User: How does a small helical binder fit a surface where acidic and basic side chains lie among exposed nonpolar ones? The target is the TUDOR domain of a hypervirulence associated protein from Pseudomonadota.

Target sequence: MNRRPNPQKEVDAWNARVKVGDTVQYEEVQGVTEAQTFKTKTEAEVLSGHTAVVWLEGKRGCVAVSHCKLVAA

Starting binder: SPREILRNYFRKNIAGLTSINQIIEFFKEFKRQIAGEPPPGVLPVVRALPLEEVIMLGLNVISELAAELFPKEYDKKEREIVKKMMAQ

This is the structural model for those sequences.
């Protein structure tokens, strides 16, 4: 399967609904690893022209927004 | 687990490196290798996950190791370091 989202469209959609400081659940391996909870540190951005990513408080590196789900306040 | 396989592989291969720039170049080479002929030590991970997921998982693991080895420099320039690792 090779359907990939347009990363800029992913960034725009994420930034429209998630504010910096919001709480997300992150799965390191989608559908497999236990979800971990973080607050977002930044808005999403396109990384290296390929991946919509976001930076999380207390986590090294950045993560794909596709692995994150906003936790309703 | 895929994370532990990558962590063990990275730790072994970066143990002798003396700068964050060397770790950056190692990770860039790792990305090229798994897109072509993956190192045997990471083959189980490459077979189990899509390439893009191996790269992002690897980024997380190598970022943790870089921060352990060079905490002051990493903390100062994290976004720049990560962007360089993912370049090309």
């Amino acid at each position: 399967m090779n359907r990939r989202p347009n990363p800029q469209k992913e960034v725009d959609a994420w930034n429209a609904r998630v504010k910096v400081g919001d709480t997300v659940q992150y799965e390191e391996v989608q559908g497999v690893t236990e979800a971990q909870t973080f607050k977002t540190k930044t808005e999403a951005e396109v990384l290296s022209g390929h991946t919509a990513v976001v930076w999380l408080e207390g986590k090294r590196g950045c993560v794909a927004v596709s692995h994150c789900k906003l936790v309703a306040a | 687990s895929p994370r532990e396989i990558l962590r063990n592989y990275f730790r072994k291969n970066i143990a002798g490196l003396t700068s964050i720039n060397q770790i950056i170049e190692f990770f860039k080479e790792f990305k090229r290798q798994i897109a072509g002929e993956p190192p045997p030590g990471v083959l189980p991970v490459v077979r189990a996950l899509p390439l893009e997921e191996v790269i992002m998982l690897g980024l997380n693991v190598i970022s943790e190791l870089a921060a352990e080895l060079f905490p002051k420099e990493y903390d100062k320039k994290e976004r720049e370091i990560v962007k360089k690792m993912m370049a090309q």

Expert: It has to cover the nonpolar groups while accommodating the charges beside them, here mainly with helices 4 and 5. All structures and binding outcomes here are predictions from modeled complexes, not measurements. Each mutant changes the binder and is compared with the parent, the best design so far.

User: What does Lys83Glu+Ala87Lys do? Lys83 in helix 5 forms a salt bridge with target Glu45, and loop residue Ala87 grazes target Ser48.

Expert: Predicted binding stays about the same. Glu83 faces a like charge and Lys87 still only grazes, so that bridge seems dispensable.

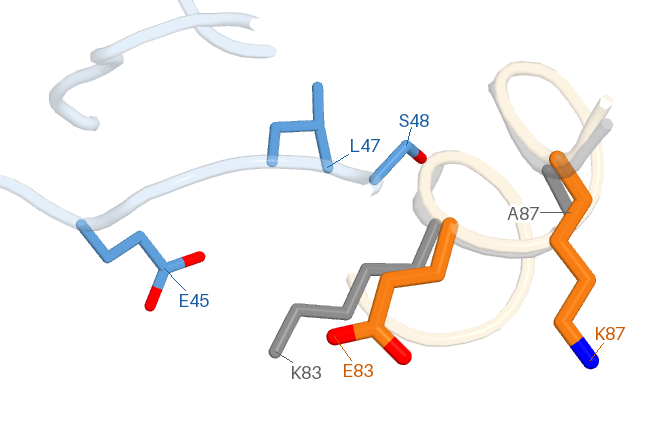
Lys83Glu+Ala87Lys near target Glu45, Leu47 and Ser48, with old side chains gray, new ones orange and target residues blue. Only one of the repeated predictions is pictured each time, with dashes for its possible hydrogen bonds; some don't hold up in repeat predictions, and the text doesn't count them.

User: And Glu64Asp+Glu78Gln+Val82Phe? Glu64 in helix 4 lies against target Arg60. In helix 5, Glu78 and Val82 touch target Trp55, and Glu78 also bonds to target Lys41 and the Gly61 backbone.

Expert: This mutant is predicted to bind far worse. Phe82 extends to target Gly61 and Cys62, but Gln78 loses both polar links, and Asp64 replaces binder Asp75 in pairing with target Arg60. The lost links may matter, though no change is isolated.

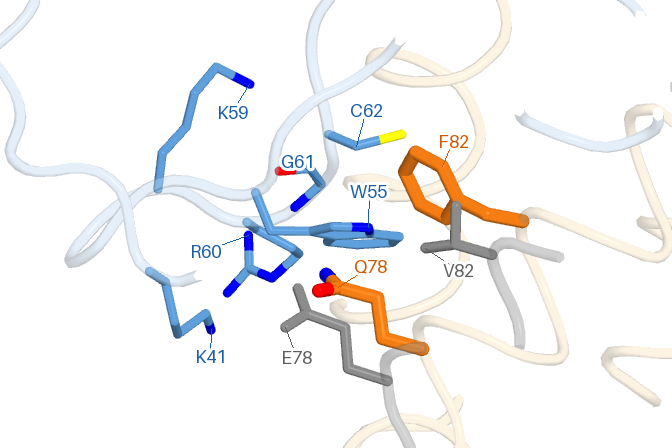
Glu78Gln+Val82Phe near target Lys41, Trp55, Arg60 and Gly61.

User: What about Met56Tyr+Glu78Asn? Met56 in helix 4 rests on target Cys62 and Val63.

Expert: The prediction is essentially unchanged. Tyr56 reaches target Leu47, Thr51 and Val53, while Asn78 only skims target Trp55 and Arg60. Either the new packing compensates or Glu78's links are not essential.

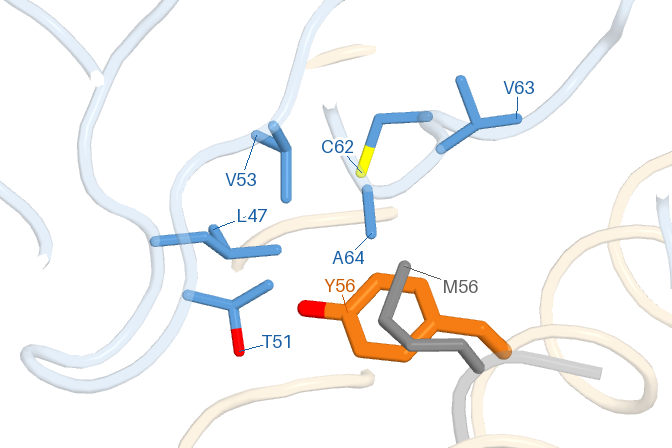
Met56Tyr near target Leu47, Thr51, Val53, Cys62 and Val63.

User: How does Arg3Ser+Leu49Gly+Leu57Asn fare? Arg3 in helix 1 pairs with target Glu28, Leu57 in helix 4 touches that same residue, and loop Leu49 touches target Val29.

Expert: It is predicted to bind worse. Ser3 offers Glu28 only a neutral hydrogen bond, and both leucines' packing largely disappears. Either loss could be responsible.

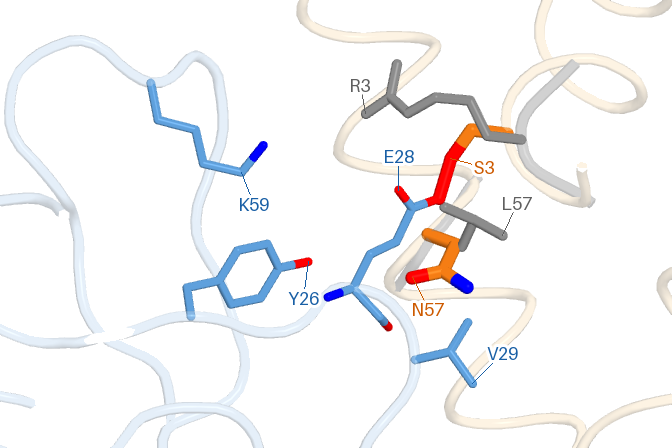
Arg3Ser+Leu57Asn near target Tyr26, Glu28 and Val29.

User: And Arg3Asn+Leu57Ala, changing those two partners of target Glu28 while keeping Leu49?

Expert: The model predicts worse binding. Asn3 hydrogen-bonds to Glu28, but Ala57 has no steady contact. Glu28 probably favors a positive partner, nonpolar cover for its carbons, or both.

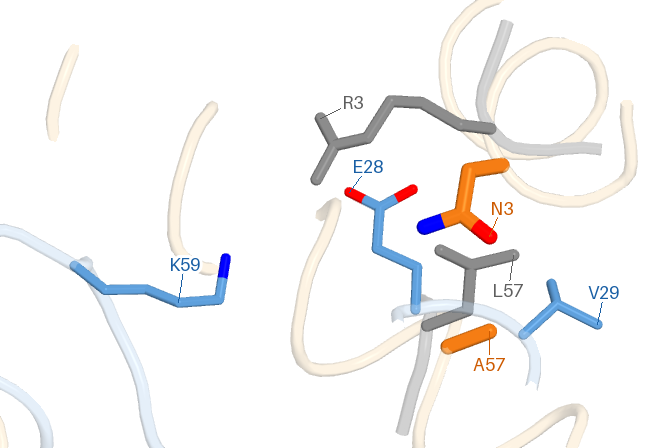
Arg3Asn+Leu57Ala near target Glu28, Val29 and Lys59.

User: What of Ala35Arg+Met56Leu? Ala35 in helix 2 is off the interface, and Met56 touches target Cys62 and Val63.

Expert: This pair is predicted to bind better and becomes the parent. Arg35 makes no steady contact, and Leu56 lightly meets target Thr51, Ala64 and His67. Hydrogen bonds appear from binder Glu53, Asn60 and Tyr74 to target His67, Glu28 and the Gly61 backbone, respectively. Leucine may let the helices seat more closely.

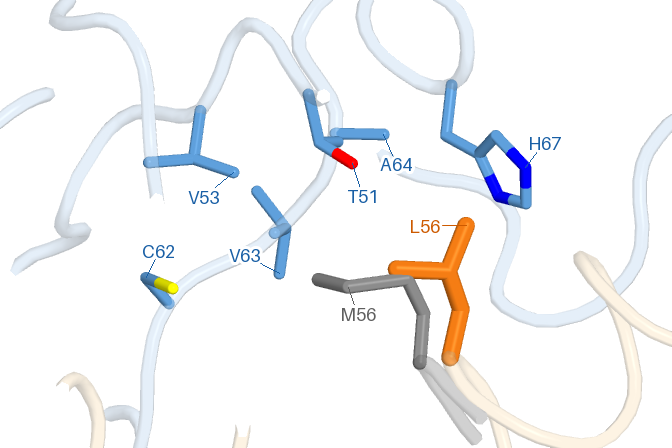
Met56Leu near target Thr51, Cys62, Ala64 and His67.

User: What happens with Arg47Glu+Leu56Met+Val82Thr? Arg47 in helix 3 is off the interface, Leu56 has those light contacts, and Val82 touches target Trp55.

Expert: Worse binding is predicted. Thr82 still meets Trp55 and Met56 returns to target Val63, while the bonds to target His67 and Glu28 from Glu53 and Asn60 vanish. That reversal supports a role for leucine without isolating it.

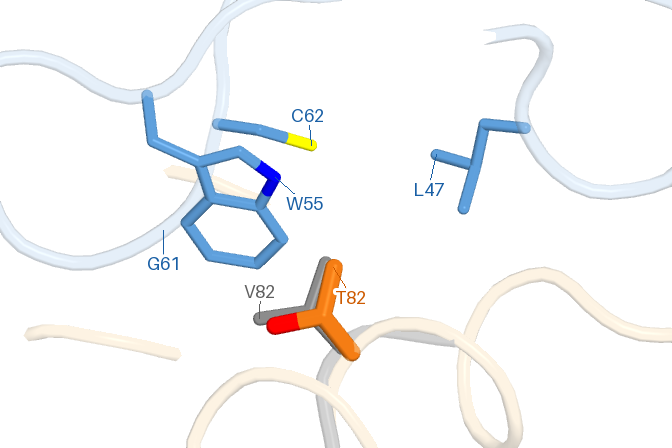
Val82Thr near target Trp55, Gly61 and Cys62.

User: And Lys31Arg+Ile55Glu, in helices 2 and 4? Neither old residue steadily touches the target.

Expert: The mutant is predicted to bind better, and both changes carry forward. Arg31 grazes target His50, while Glu55 has no steady partner. Binder Leu57 gains target Val29, and binder Lys83 and Met86 gain backbone hydrogen bonds with target Ser48 and His50. The benefit is probably indirect.

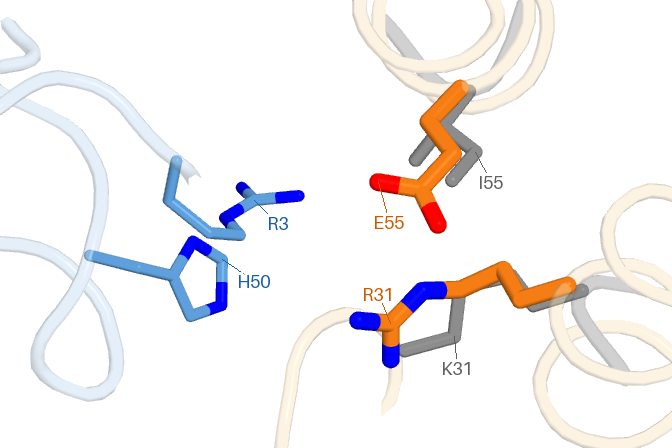
Lys31Arg+Ile55Glu with target Arg3 and His50.

User: What about Arg3Lys+Leu59Asp+Asp75Val? Arg3 pairs with target Glu28, Leu59 in helix 4 skims target Cys62, and Asp75 in helix 5 pairs with target Arg60.

Expert: Predicted binding is far worse. Lys3 keeps its bridge, though near target Lys59, while Val75 loses its own and Asp59 puts a charge beside target Gly61 and Cys62. Those latter two changes are plausible culprits.

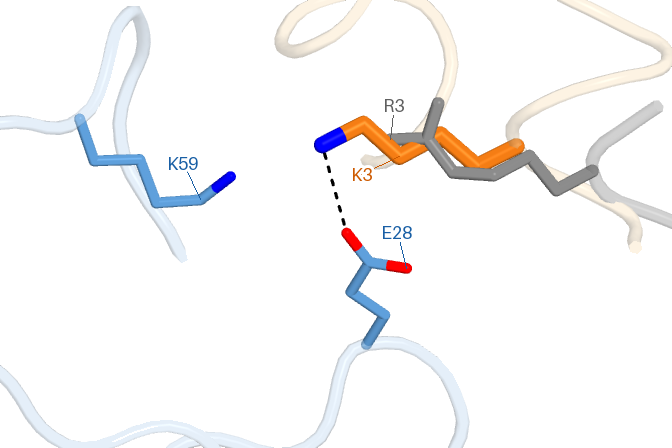
Arg3Lys near target Glu28 and Lys59.

User: How about Arg79Tyr+Val82Gly? Both old helix 5 residues touch target Trp55, and Arg79 also bridges to target Glu45.

Expert: The pair is predicted to bind much worse. Tyr79 touches target Lys41, Thr42 and Trp55 without the bridge, and Gly82 loses contact. Glycine likely uncovers the tryptophan and may loosen the helix.

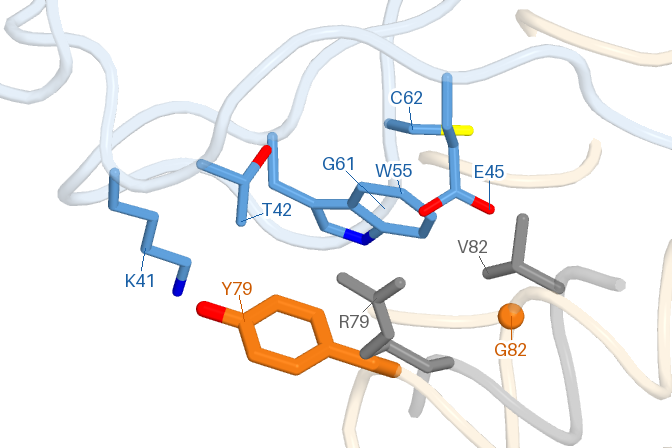
Arg79Tyr+Val82Gly near target Lys41, Thr42, Glu45 and Trp55.

User: And Ser63Tyr+Gln88Leu? Ser63 in helix 4 brushes target Arg60 and Gly61, and terminal Gln88 rests on target His50.

Expert: It is predicted to bind worse. Tyr63 presses against Arg60 and Gly61, and Leu88 keeps His50. The contacts don't explain the decline, though the ring may crowd that target loop.

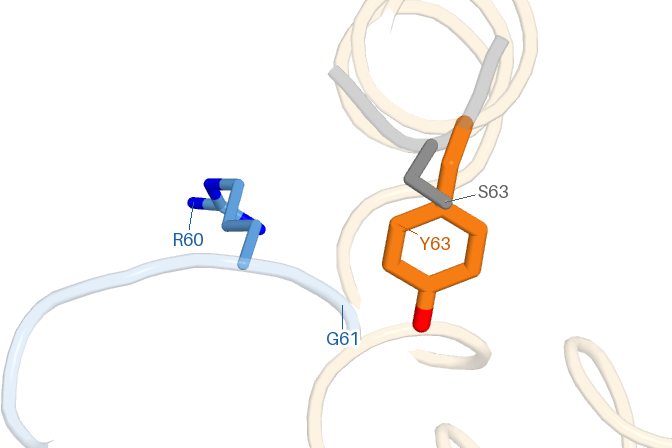
Ser63Tyr near target Arg60 and Gly61.

User: What does Glu52Pro+Glu55Ala+Gln88Asp do? In helix 4, Glu52 skims target Arg3 and Arg4 and Glu55 has no partner, while Gln88 touches target His50.

Expert: Little changes in predicted binding, so the parent stays. Pro52 and Ala55 make no steady contact, and Asp88 only brushes His50. These positions look peripheral.

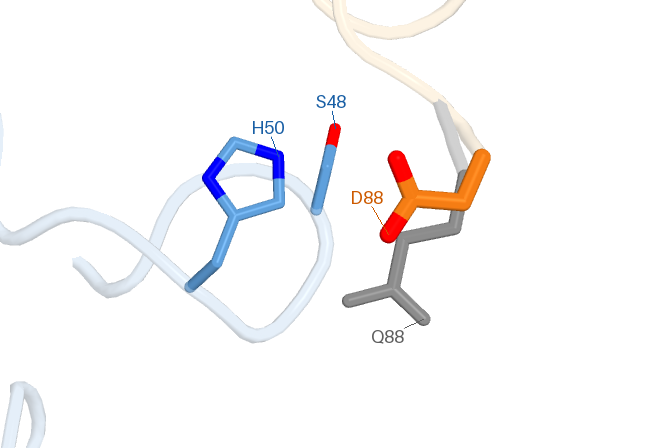
Gln88Asp near target Ser48 and His50.

User: What of Arg3Gln+Leu49Met+Arg79Gln? The arginines pair with target Glu28 and Glu45, and Leu49 grazes target Val29.

Expert: Binding is predicted to be worse. Gln3 hydrogen-bonds to Glu28, Gln79 keeps only target Trp55, and Met49 loses contact. Removing two salt bridges is the likely cost.

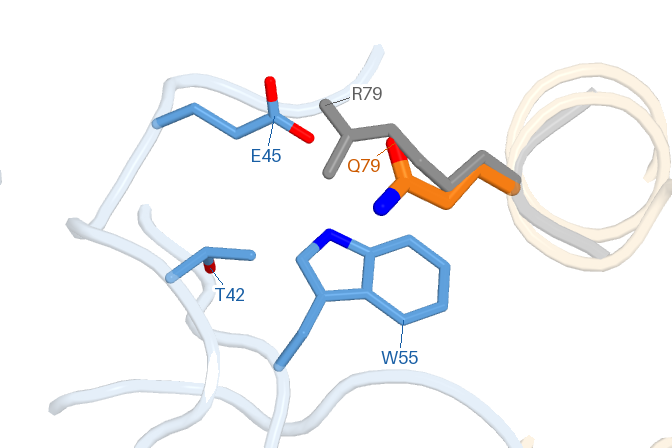
Arg79Gln near target Thr42, Glu45 and Trp55.

User: And Glu78Ala+Val82Arg? Both old residues touch target Trp55, and Glu78 hydrogen-bonds to the target Gly61 backbone.

Expert: Far worse binding is predicted, with no reliable placement of the binder from which to read contacts. Perhaps removing an acid and adding a base suits poorly a patch near target Lys59 and Arg60.

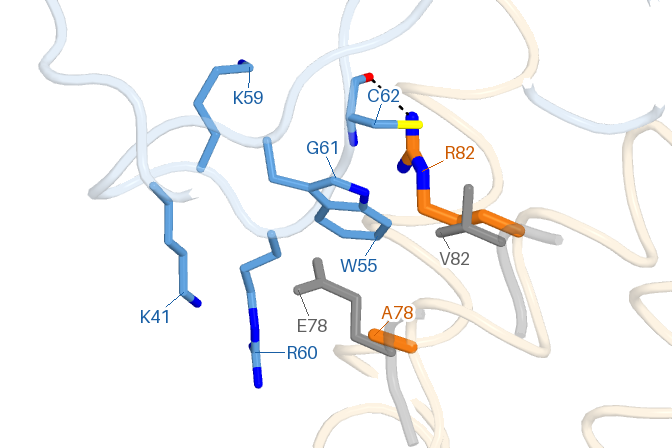
Glu78Ala+Val82Arg with target Trp55, Lys59, Arg60 and Gly61.

User: How does Glu53Arg+Asn60Asp fare? In helix 4, Glu53 hydrogen-bonds to target His67, and Asn60 to target Tyr26 and Glu28.

Expert: It is predicted to bind far worse. Arg53 only skims target Gln30 and His67, and Asp60 pairs with target Lys59 but sits near Glu28. Repulsion and lost hydrogen bonds probably outweigh the new bridge.

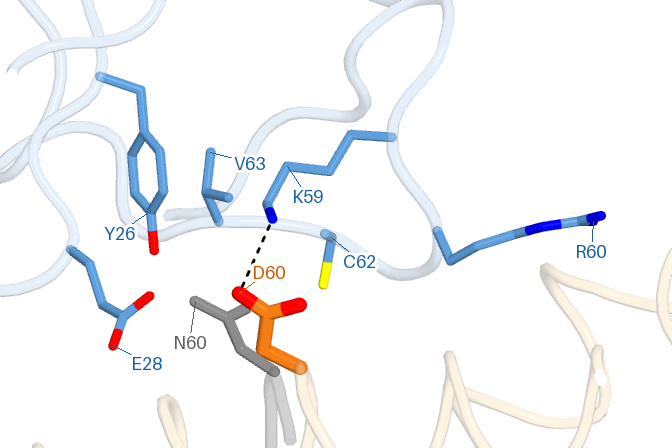
Asn60Asp near target Tyr26, Glu28 and Lys59.

User: What about Glu52Asp+Asn60Arg+Arg79Tyr? Glu52 grazes target Arg3 and Arg4, Asn60 has those hydrogen bonds, and Arg79 meets target Glu45 and Trp55.

Expert: The prediction is much worse binding. Asp52 loses contact, yet binder Arg60 bonds to target Tyr26 and Glu28, and Tyr79 hydrogen-bonds to Glu45. Backbone bonds to target Gly61 and Ser48 disappear, hinting that the long arginine unseats the binder, though Tyr79 may share the blame.

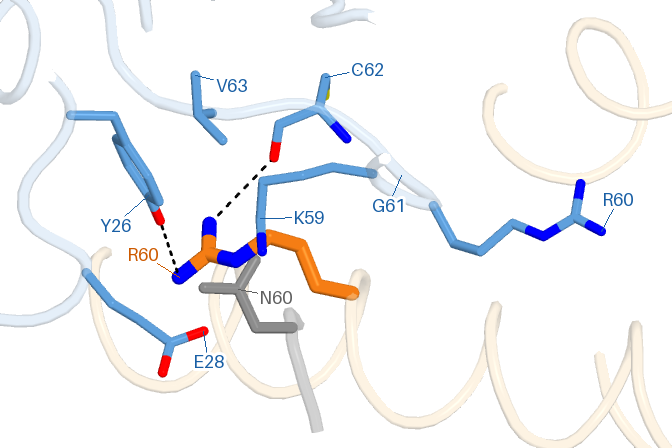
Asn60Arg near target Tyr26, Glu28, Lys59 and Val63.

User: And Ser63Gly+Val82Phe+Gln88Asp? Ser63 brushes target Arg60 and Gly61, Val82 touches target Trp55, and Gln88 touches target His50.

Expert: This mutant is predicted to bind better and becomes the parent. Gly63 makes no steady contact, Asp88 grazes His50, and Phe82 spans target Trp55, Gly61 and Cys62. The ring plausibly helps, with glycine perhaps making room. Phe82 also appeared in a much poorer mutant, so its surroundings seem to matter.

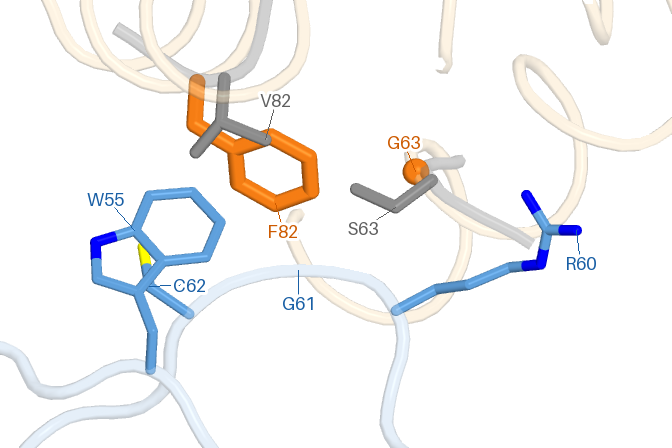
Ser63Gly+Val82Phe near target Trp55, Arg60, Gly61 and Cys62.

User: What happens with Leu49Met+Leu57Asp? Leu49 grazes target Val29, and Leu57 covers target Glu28 and Val29.

Expert: Predicted binding becomes far worse. Neither new residue holds a contact, and binder Glu53 and Asn60 lose their bonds to target His67, Glu28 and Lys59. Aspartate probably removes nonpolar cover while repelling Glu28.

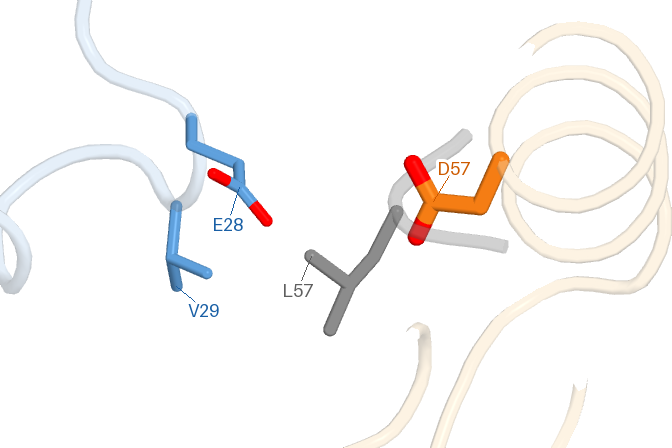
Leu57Asp near target Glu28 and Val29.

User: And Leu56Gln+Leu57Ala? Leu56 now rests on target Ala64 and His67, and Leu57 on target Glu28 and Val29.

Expert: The pair is predicted to bind far worse, and no dependable binding arrangement emerges. Losing neighboring leucines likely strips helix 4 of its nonpolar anchor.

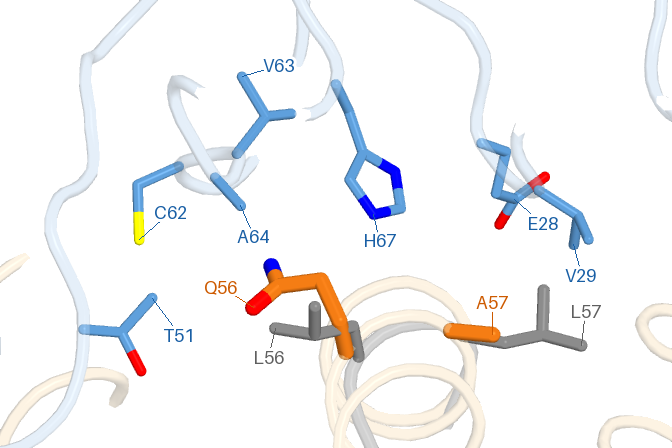
Leu56Gln+Leu57Ala with target Glu28, Val29, Ala64 and His67.

User: Which design is best overall, and what does this target want?

Expert: The best carries Lys31Arg+Ala35Arg+Ile55Glu+Met56Leu+Ser63Gly+Val82Phe+Gln88Asp. It is predicted to bind far better than the start, with a confidently modeled interface.

Final binder: SPREILRNYFRKNIAGLTSINQIIEFFKEFRRQIRGEPPPGVLPVVRALPLEEVELLGLNVIGELAAELFPKEYDKKEREIFKKMMAD

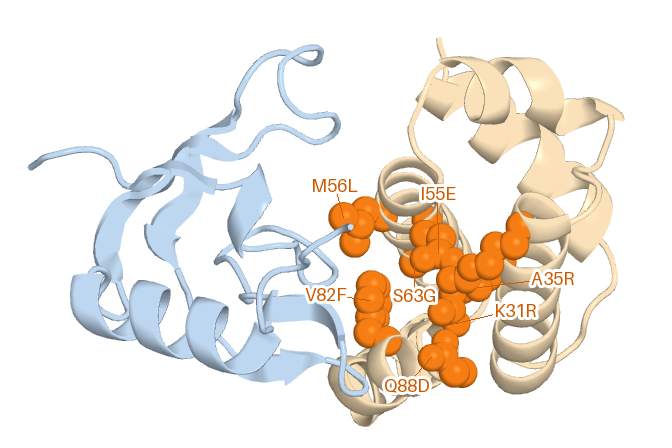
The final complex, with the target pale blue, the binder pale orange and side chains that differ from the start as orange spheres.

The predictions favor two nonpolar anchors, although the changes came in groups and individual roles are inferred. In binder helix 4, Leu56 meets target Ala64 and His67, and Leu57 covers target Glu28 and Val29. In helix 5, Phe82 lies across target Trp55, Gly61 and Cys62, with Met86 against target Leu47 and His50.

Around these, they favor binder arginines at 3 and 79 for target Glu28 and Glu45, a compact neutral Asn60 between target Glu28 and Lys59, and Glu53 for target His67. Binder Tyr74 and Glu78 hydrogen-bond to the target Gly61 backbone, and a small residue appears to suit binder position 63.

They disfavor small or polar residues at binder position 57, either charge at 60, and glycine or arginine at 82. A new salt bridge rarely seems to repay the loss of packing or hydrogen bonds nearby.